Changes to a minibinder against bacterial ribosomal protein bS16

The binder covers a surface of bS16, a protein of the bacterial small ribosomal subunit, where strands, loops and a helix meet. Arginines and lysines are plentiful there, alongside tyrosines, prolines, leucines and threonines. All structures and binding outcomes described here are computed, and none is measured.

Target sequence: MMLAIRLMRMGAKKRPSYRIVVKEKLSKRDGACLENLGFYNPTRNPAELRLDGERAQYWLERGAQPTETVRRLIKVNQKTQAHEATDAAAADETITPASA

Starting binder, 83 residues: GPASEAEQARYEADPEKQYDVVMAVVEEAFEEGLGLSEKELKAKALRIMKERGIPFSKKYDLVVDARVEGLANEAEDEELAAQ

At the start, the binder's helix 1 lays Tyr19 and Met23 against target Pro16, while its Glu16 and Asp20 pair with target Arg15. Helix 3 sets Leu62, Val63 and Ala66 on a patch around target Tyr18, Tyr40 and Pro42, and its acidic side chains meet target Arg6, Arg9 and Arg72. Each mutant is made from the reference, meaning the best design so far, and compared with it. All changes are in the binder.

The mutant p.Gly1Ser/p.Met23Glu ranks lower than the starting design, which remains the reference. Binder position 1 has no steady target contact as either residue. In helix 1, Met23 rests on target Pro16, whereas Glu23 lies against target Lys14, and binder Tyr19 loses its hydrogen bond to the target Pro16 backbone. Removing nonpolar cover from the proline ring may be costly, though this mutant alone cannot separate the changes.

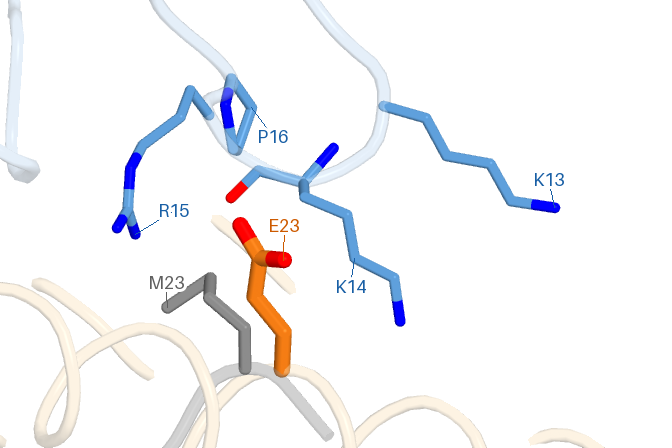
The change p.Met23Glu, with the old side chain gray, the new one orange, and target Lys13, Lys14, Arg15 and Pro16 blue. Dashes in these pictures mark polar contacts in a single prediction; the discussion ignores those that don't recur across predictions.

In helix 3, p.Glu69Asp underperforms the reference in silico. Binder Glu69 hydrogen bonds to target Thr67 and Thr69 and to the backbone of target Leu7. Aspartate keeps the threonine bonds but loses the backbone bond. The charge is the same and the side chain one methylene shorter, so reach probably matters here.

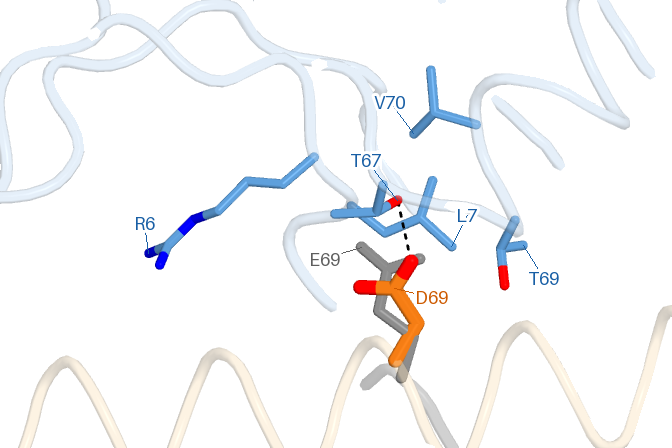
The change p.Glu69Asp beside target Arg6, Leu7, Thr67, Thr69 and Val70.

On its own, p.Gly1Ser scores about level with the reference and is not kept. Neither residue settles against the target. This points to p.Met23Glu as the likely source of the earlier double mutant's decline.

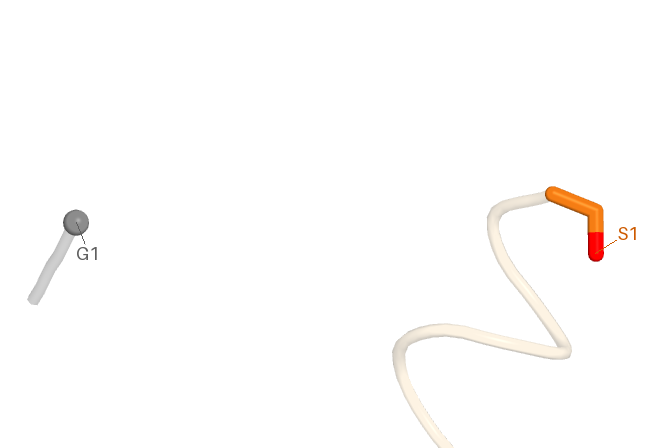
The change p.Gly1Ser, with the old binder laid onto the new pose and no target residue near enough to draw.

With p.Arg67Phe in helix 3, the ranking is essentially unchanged and the reference stays. Binder Arg67 hydrogen bonds to the target Lys13 backbone and leans on target Pro16. Phenylalanine cannot make that bond but touches both Pro16 and Tyr18 of the target. Binder Tyr19 shifts its backbone partner from target Pro16 to Pro42, and binder Met23 leaves Pro16. The gains and losses plausibly cancel.

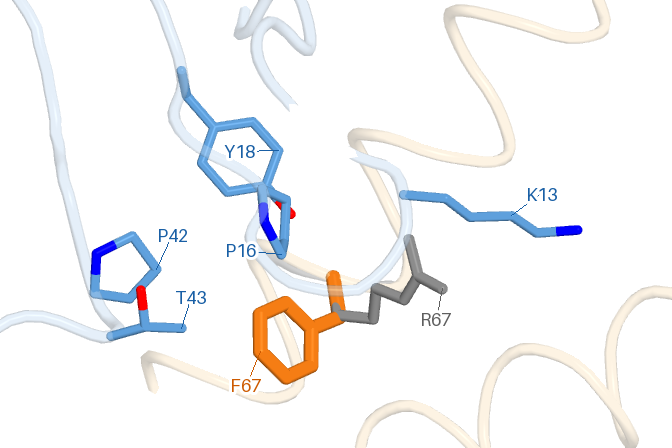
The change p.Arg67Phe among target Lys13, Pro16, Tyr18, Pro42 and Thr43.

The pair p.Tyr19Trp/p.Glu69Trp scores far below the reference. Binder Tyr19 normally nestles among target Arg15, Pro16, Pro42 and Thr43, while binder Glu69 bonds to target Leu7, Thr67 and Thr69. The mutant cannot be placed reliably, so its contacts are unknown. Tryptophan is bulkier than either residue and cannot accept hydrogen bonds as a carboxylate does, but either change could be responsible.

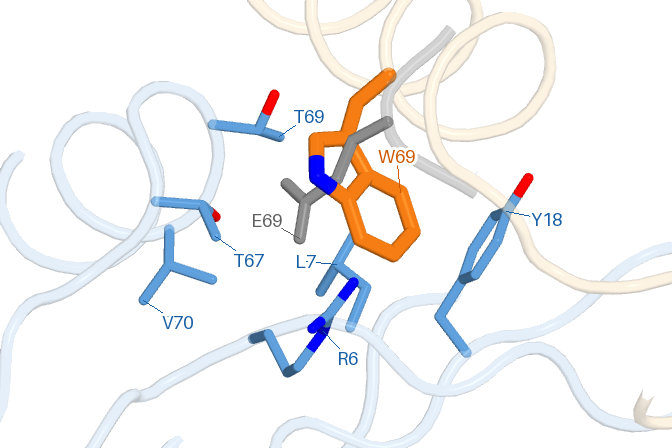
The change p.Glu69Trp with target Arg6, Leu7, Tyr18, Thr67, Thr69 and Val70.

The single change p.Ala66Asp ranks far lower than the reference. Binder Ala66, in helix 3, fits its methyl group against target Tyr18 and Tyr40, and with aspartate no dependable arrangement of the complex emerges. A likely reason is that a larger, charged group must shed water to enter this snug aromatic site, a cost that positive charges elsewhere on the target do not repay.

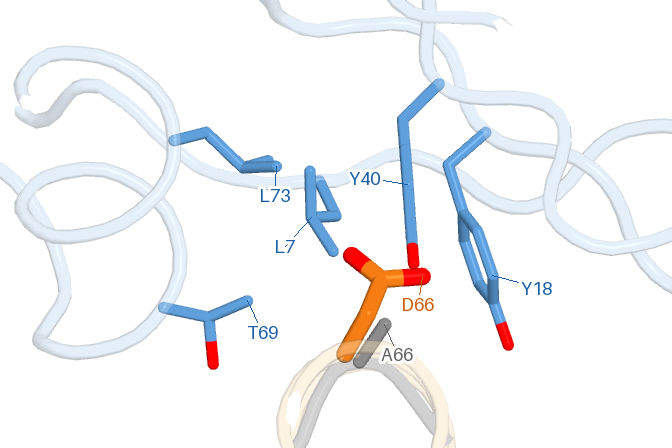
The p.Ala66Asp mutant laid onto the earlier design's pose, with target Leu7, Tyr18, Tyr40, Thr69 and Leu73.

In helix 1, p.Glu16Asp performs on a par with the reference and is not carried forward. Both acids form a salt bridge with target Arg15. Shortening is tolerated here, unlike at binder position 69, perhaps because a flexible arginine side chain can adjust where a strand backbone cannot.

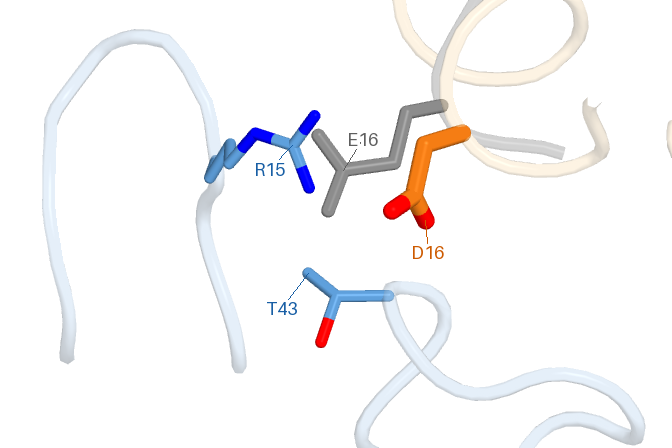
The change p.Glu16Asp near target Arg15 and Thr43.

The mutant p.Glu16Arg/p.Asp77Thr underperforms in silico by a wide margin. In the reference, binder Glu16 pairs with target Arg15, and Asp77 of helix 3 pairs with target Arg6 and Lys23. The mutant's placement is too uncertain to give contacts. Reversing one negative charge and removing another probably suits this basic surface poorly, although the share of each is unknown.

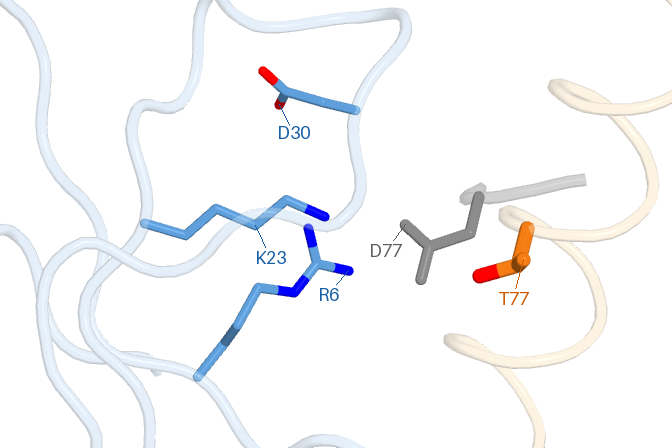
The change p.Asp77Thr with target Arg6, Lys23 and Asp30.

Combining p.Leu62Pro/p.Arg67Gln in helix 3 leaves the ranking about where it is, and the reference stands. Binder Leu62 sits against target Tyr40, Arg72 and Leu73, whereas proline only grazes target Tyr40 and Pro42. Binder Gln67 trades the arginine's contacts with target Lys13 and Pro16 for hydrogen bonds to target Arg9 and Tyr18. Helix 1 also loses some contacts. One change may be offsetting the other, but the pair cannot establish that.

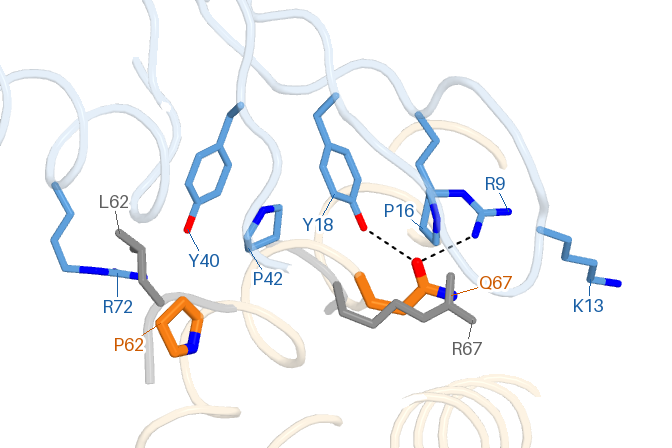
The changes p.Leu62Pro/p.Arg67Gln with target Arg9, Lys13, Pro16, Tyr18, Tyr40, Pro42 and Arg72.

Also in helix 3, p.Asp65Met/p.Glu74Ala scores below the reference. Binder Asp65 and Glu74 form salt bridges with target Arg72 and Arg9, respectively. Methionine lies along target Glu68, Thr69 and Arg72 without a charge to offer, and alanine makes no lasting contact. Binder Tyr19 loses contacts too. The missing charge pairs are a reasonable explanation, with neither change isolated.

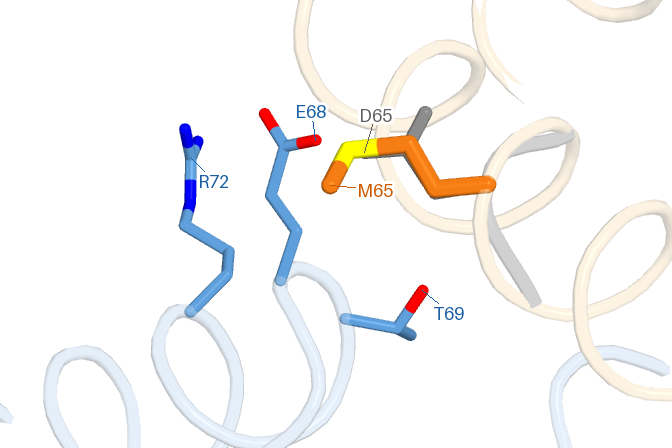
The change p.Asp65Met beside target Glu68, Thr69 and Arg72.

In helix 1, p.Pro15Met/p.Glu31Lys ranks far higher and becomes the reference. Binder Pro15 touches target Asn45, whereas Met15 settles onto target Pro42 and Thr43. The binder's N-terminal region now engages that loop, with Ala3 bonding backbone to backbone with target Asn45 and Gln8 bonding to the target Thr43 backbone, although binder Tyr19 gives up some contacts. Methionine offers a longer nonpolar side chain and the backbone NH that proline lacks, which may let the helix sit differently. Binder position 31 has no steady contact before or after, so Met15 is the likelier cause, but a contribution from Lys31 is not excluded.

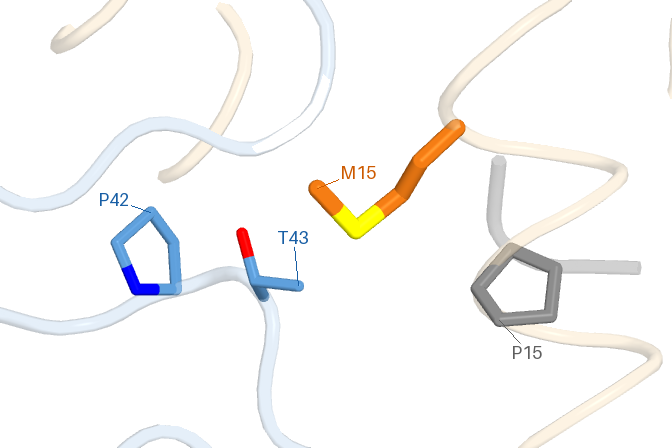
The change p.Pro15Met with target Pro42 and Thr43, the old binder laid onto the new pose.

Added to this reference, p.Arg67Gln outperforms it in silico and is carried forward. Binder Arg67 here bonds to the target Lys14 backbone and rests on target Pro16, while Gln67 merely brushes target Tyr18. Binder Tyr19 moves from target Lys13 onto Pro16. The glutamine's own contacts do not explain the gain. Removing a positive charge near a basic surface may help, but phenylalanine also removes it, with no benefit in the starting design, so side-chain shape or the surrounding changes probably matter too.

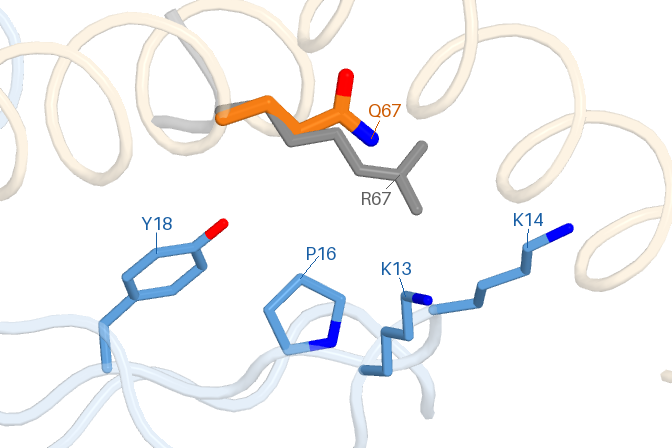
The change p.Arg67Gln among target Lys13, Lys14, Pro16 and Tyr18.

The mutant p.Asp65Gln roughly ties with the new reference and is set aside. Binder Asp65 touches target Thr69 and forms a salt bridge with target Arg72, and glutamine hydrogen bonds to both. Neutral polar contacts seem able to replace the charge pair. The decline with p.Asp65Met/p.Glu74Ala may therefore reflect methionine's nonpolar character or the loss of binder Glu74.

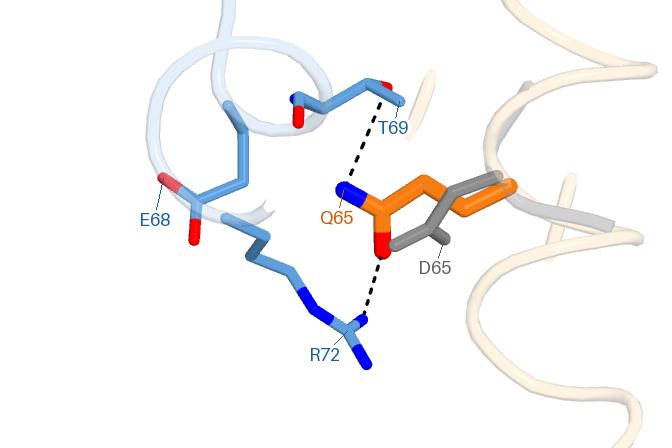
The change p.Asp65Gln beside target Glu68, Thr69 and Arg72.

At the same position, p.Asp65Glu ranks about the same as the reference, so aspartate stays. The longer acid preserves both the contact with target Thr69 and the salt bridge with target Arg72, suggesting some latitude in length.

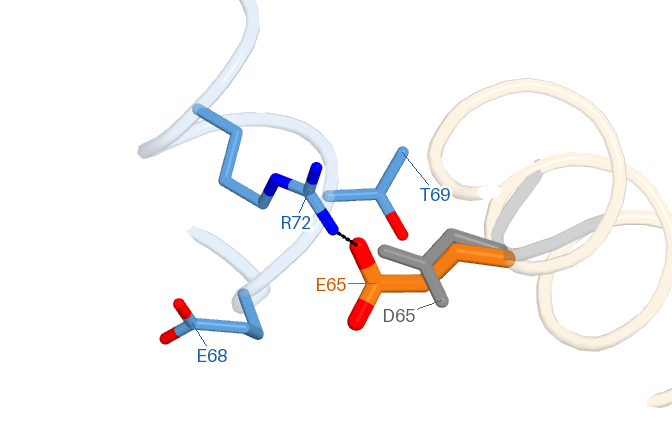
The change p.Asp65Glu with target Glu68, Thr69 and Arg72.

With p.Met15Ser/p.Ser57Ala, the design scores far below the reference. Binder position 57, in a loop, holds no steady target contact either way. Ser15 loses the methionine's hold on target Pro42 and Thr43, and the bonds from binder Ala3 to target Asn45 and from binder Gln8 to target Thr43 vanish. Renewed contacts with target Arg15 apparently do not compensate. Although again a paired change, this supports the inference that Met15 helps seat the binder's N-terminal region.

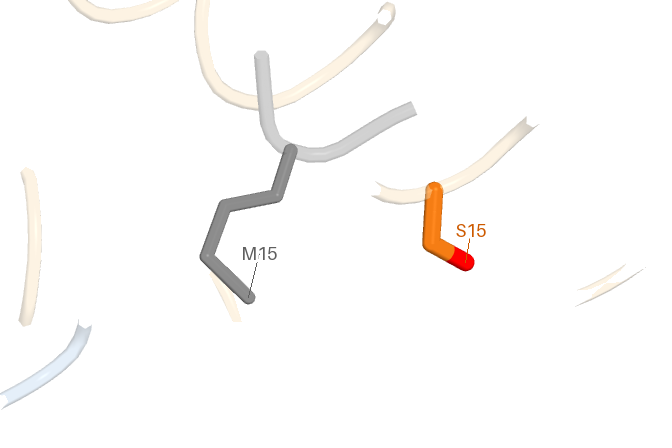
The change p.Met15Ser, with the old binder laid onto the new pose and no target residue near enough to draw.

At the N-terminus, p.Gly1Leu ranks lower than the reference and is dropped. Glycine and leucine each make only glancing contact with target Pro46, so the contacts leave this result unexplained.

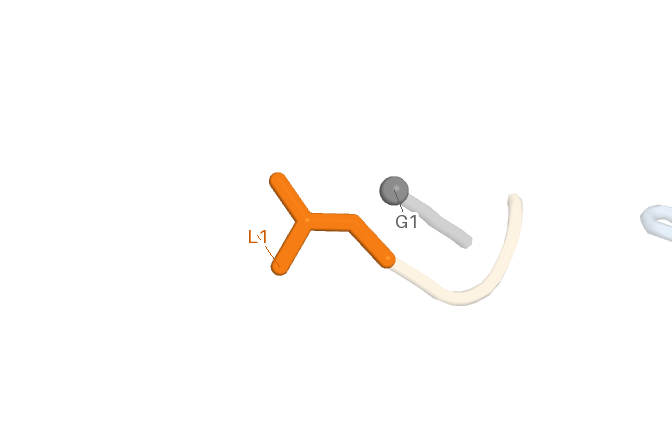
The change p.Gly1Leu, with no target residue close enough to show.

In helix 1, p.Glu12Phe scores much like the reference and is not adopted. Binder Glu12 lies against target Arg15 and forms a salt bridge with it. Phenylalanine covers target Arg15 and Thr43, but binder Gln8 loses its bonds to the target Thr43 and Asn45 backbones, and binder Tyr11 comes off Thr43. The ring seems to gain about as much as it displaces.

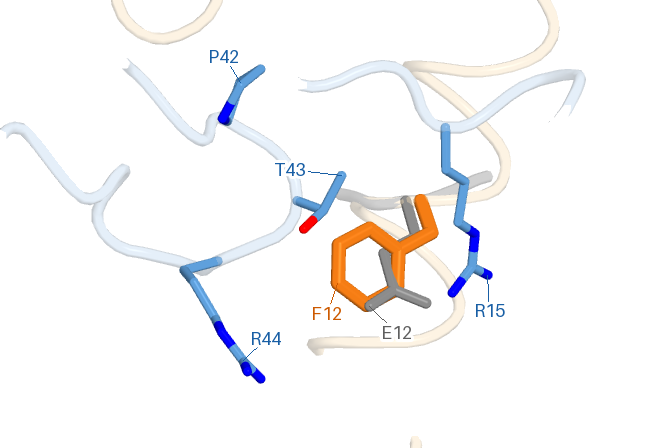
The change p.Glu12Phe near target Arg15, Pro42, Thr43 and Arg44.

The best design overall is p.Pro15Met/p.Glu31Lys/p.Arg67Gln. It ranks far higher than the start, and its interface is predicted with confidence.

Final sequence: GPASEAEQARYEADMEKQYDVVMAVVEEAFKEGLGLSEKELKAKALRIMKERGIPFSKKYDLVVDAQVEGLANEAEDEELAAQ

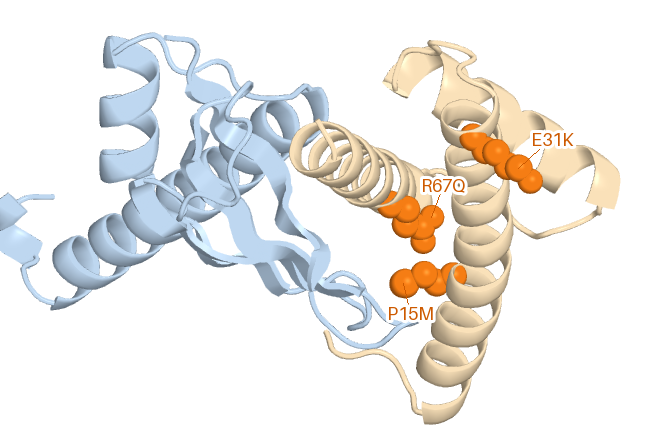
The final complex, with the target pale blue, the binder pale orange, and side chains that differ from the start as orange spheres.

In helix 1, the predictions favor a long nonpolar side chain such as methionine at binder position 15, against target Pro42 and Thr43, with binder Gln8, Tyr11 and the preceding loop's Ala3 bonding to the target backbone nearby. They also favor keeping binder Tyr19 on target Pro16 and retaining binder Met23, although the evidence for positions 15, 19 and 23 comes from paired changes. In helix 3, they favor a small nonpolar residue at position 66 against target Tyr18 and Tyr40, and a glutamate at position 69, long enough to reach the target Leu7 backbone. With Met15 and Lys31 present, glutamine is preferred to arginine at binder position 67.

Around these positions, the modelled binding favors acids facing the target's basic residues: binder Glu12 at target Arg15, Glu16 and Asp20 at target Lys14, Asp61 at target Arg72, Glu74 at target Arg9, and Asp77 at target Arg6 and Lys23. Binder position 65 accepts aspartate, glutamate or glutamine. The predictions argue against aspartate at binder position 66 or 69 and leucine at position 1. On the evidence of paired changes, they also argue against shrinking Met15, placing tryptophans at 19 and 69 together, and stripping or reversing several of the interface's negative charges at once.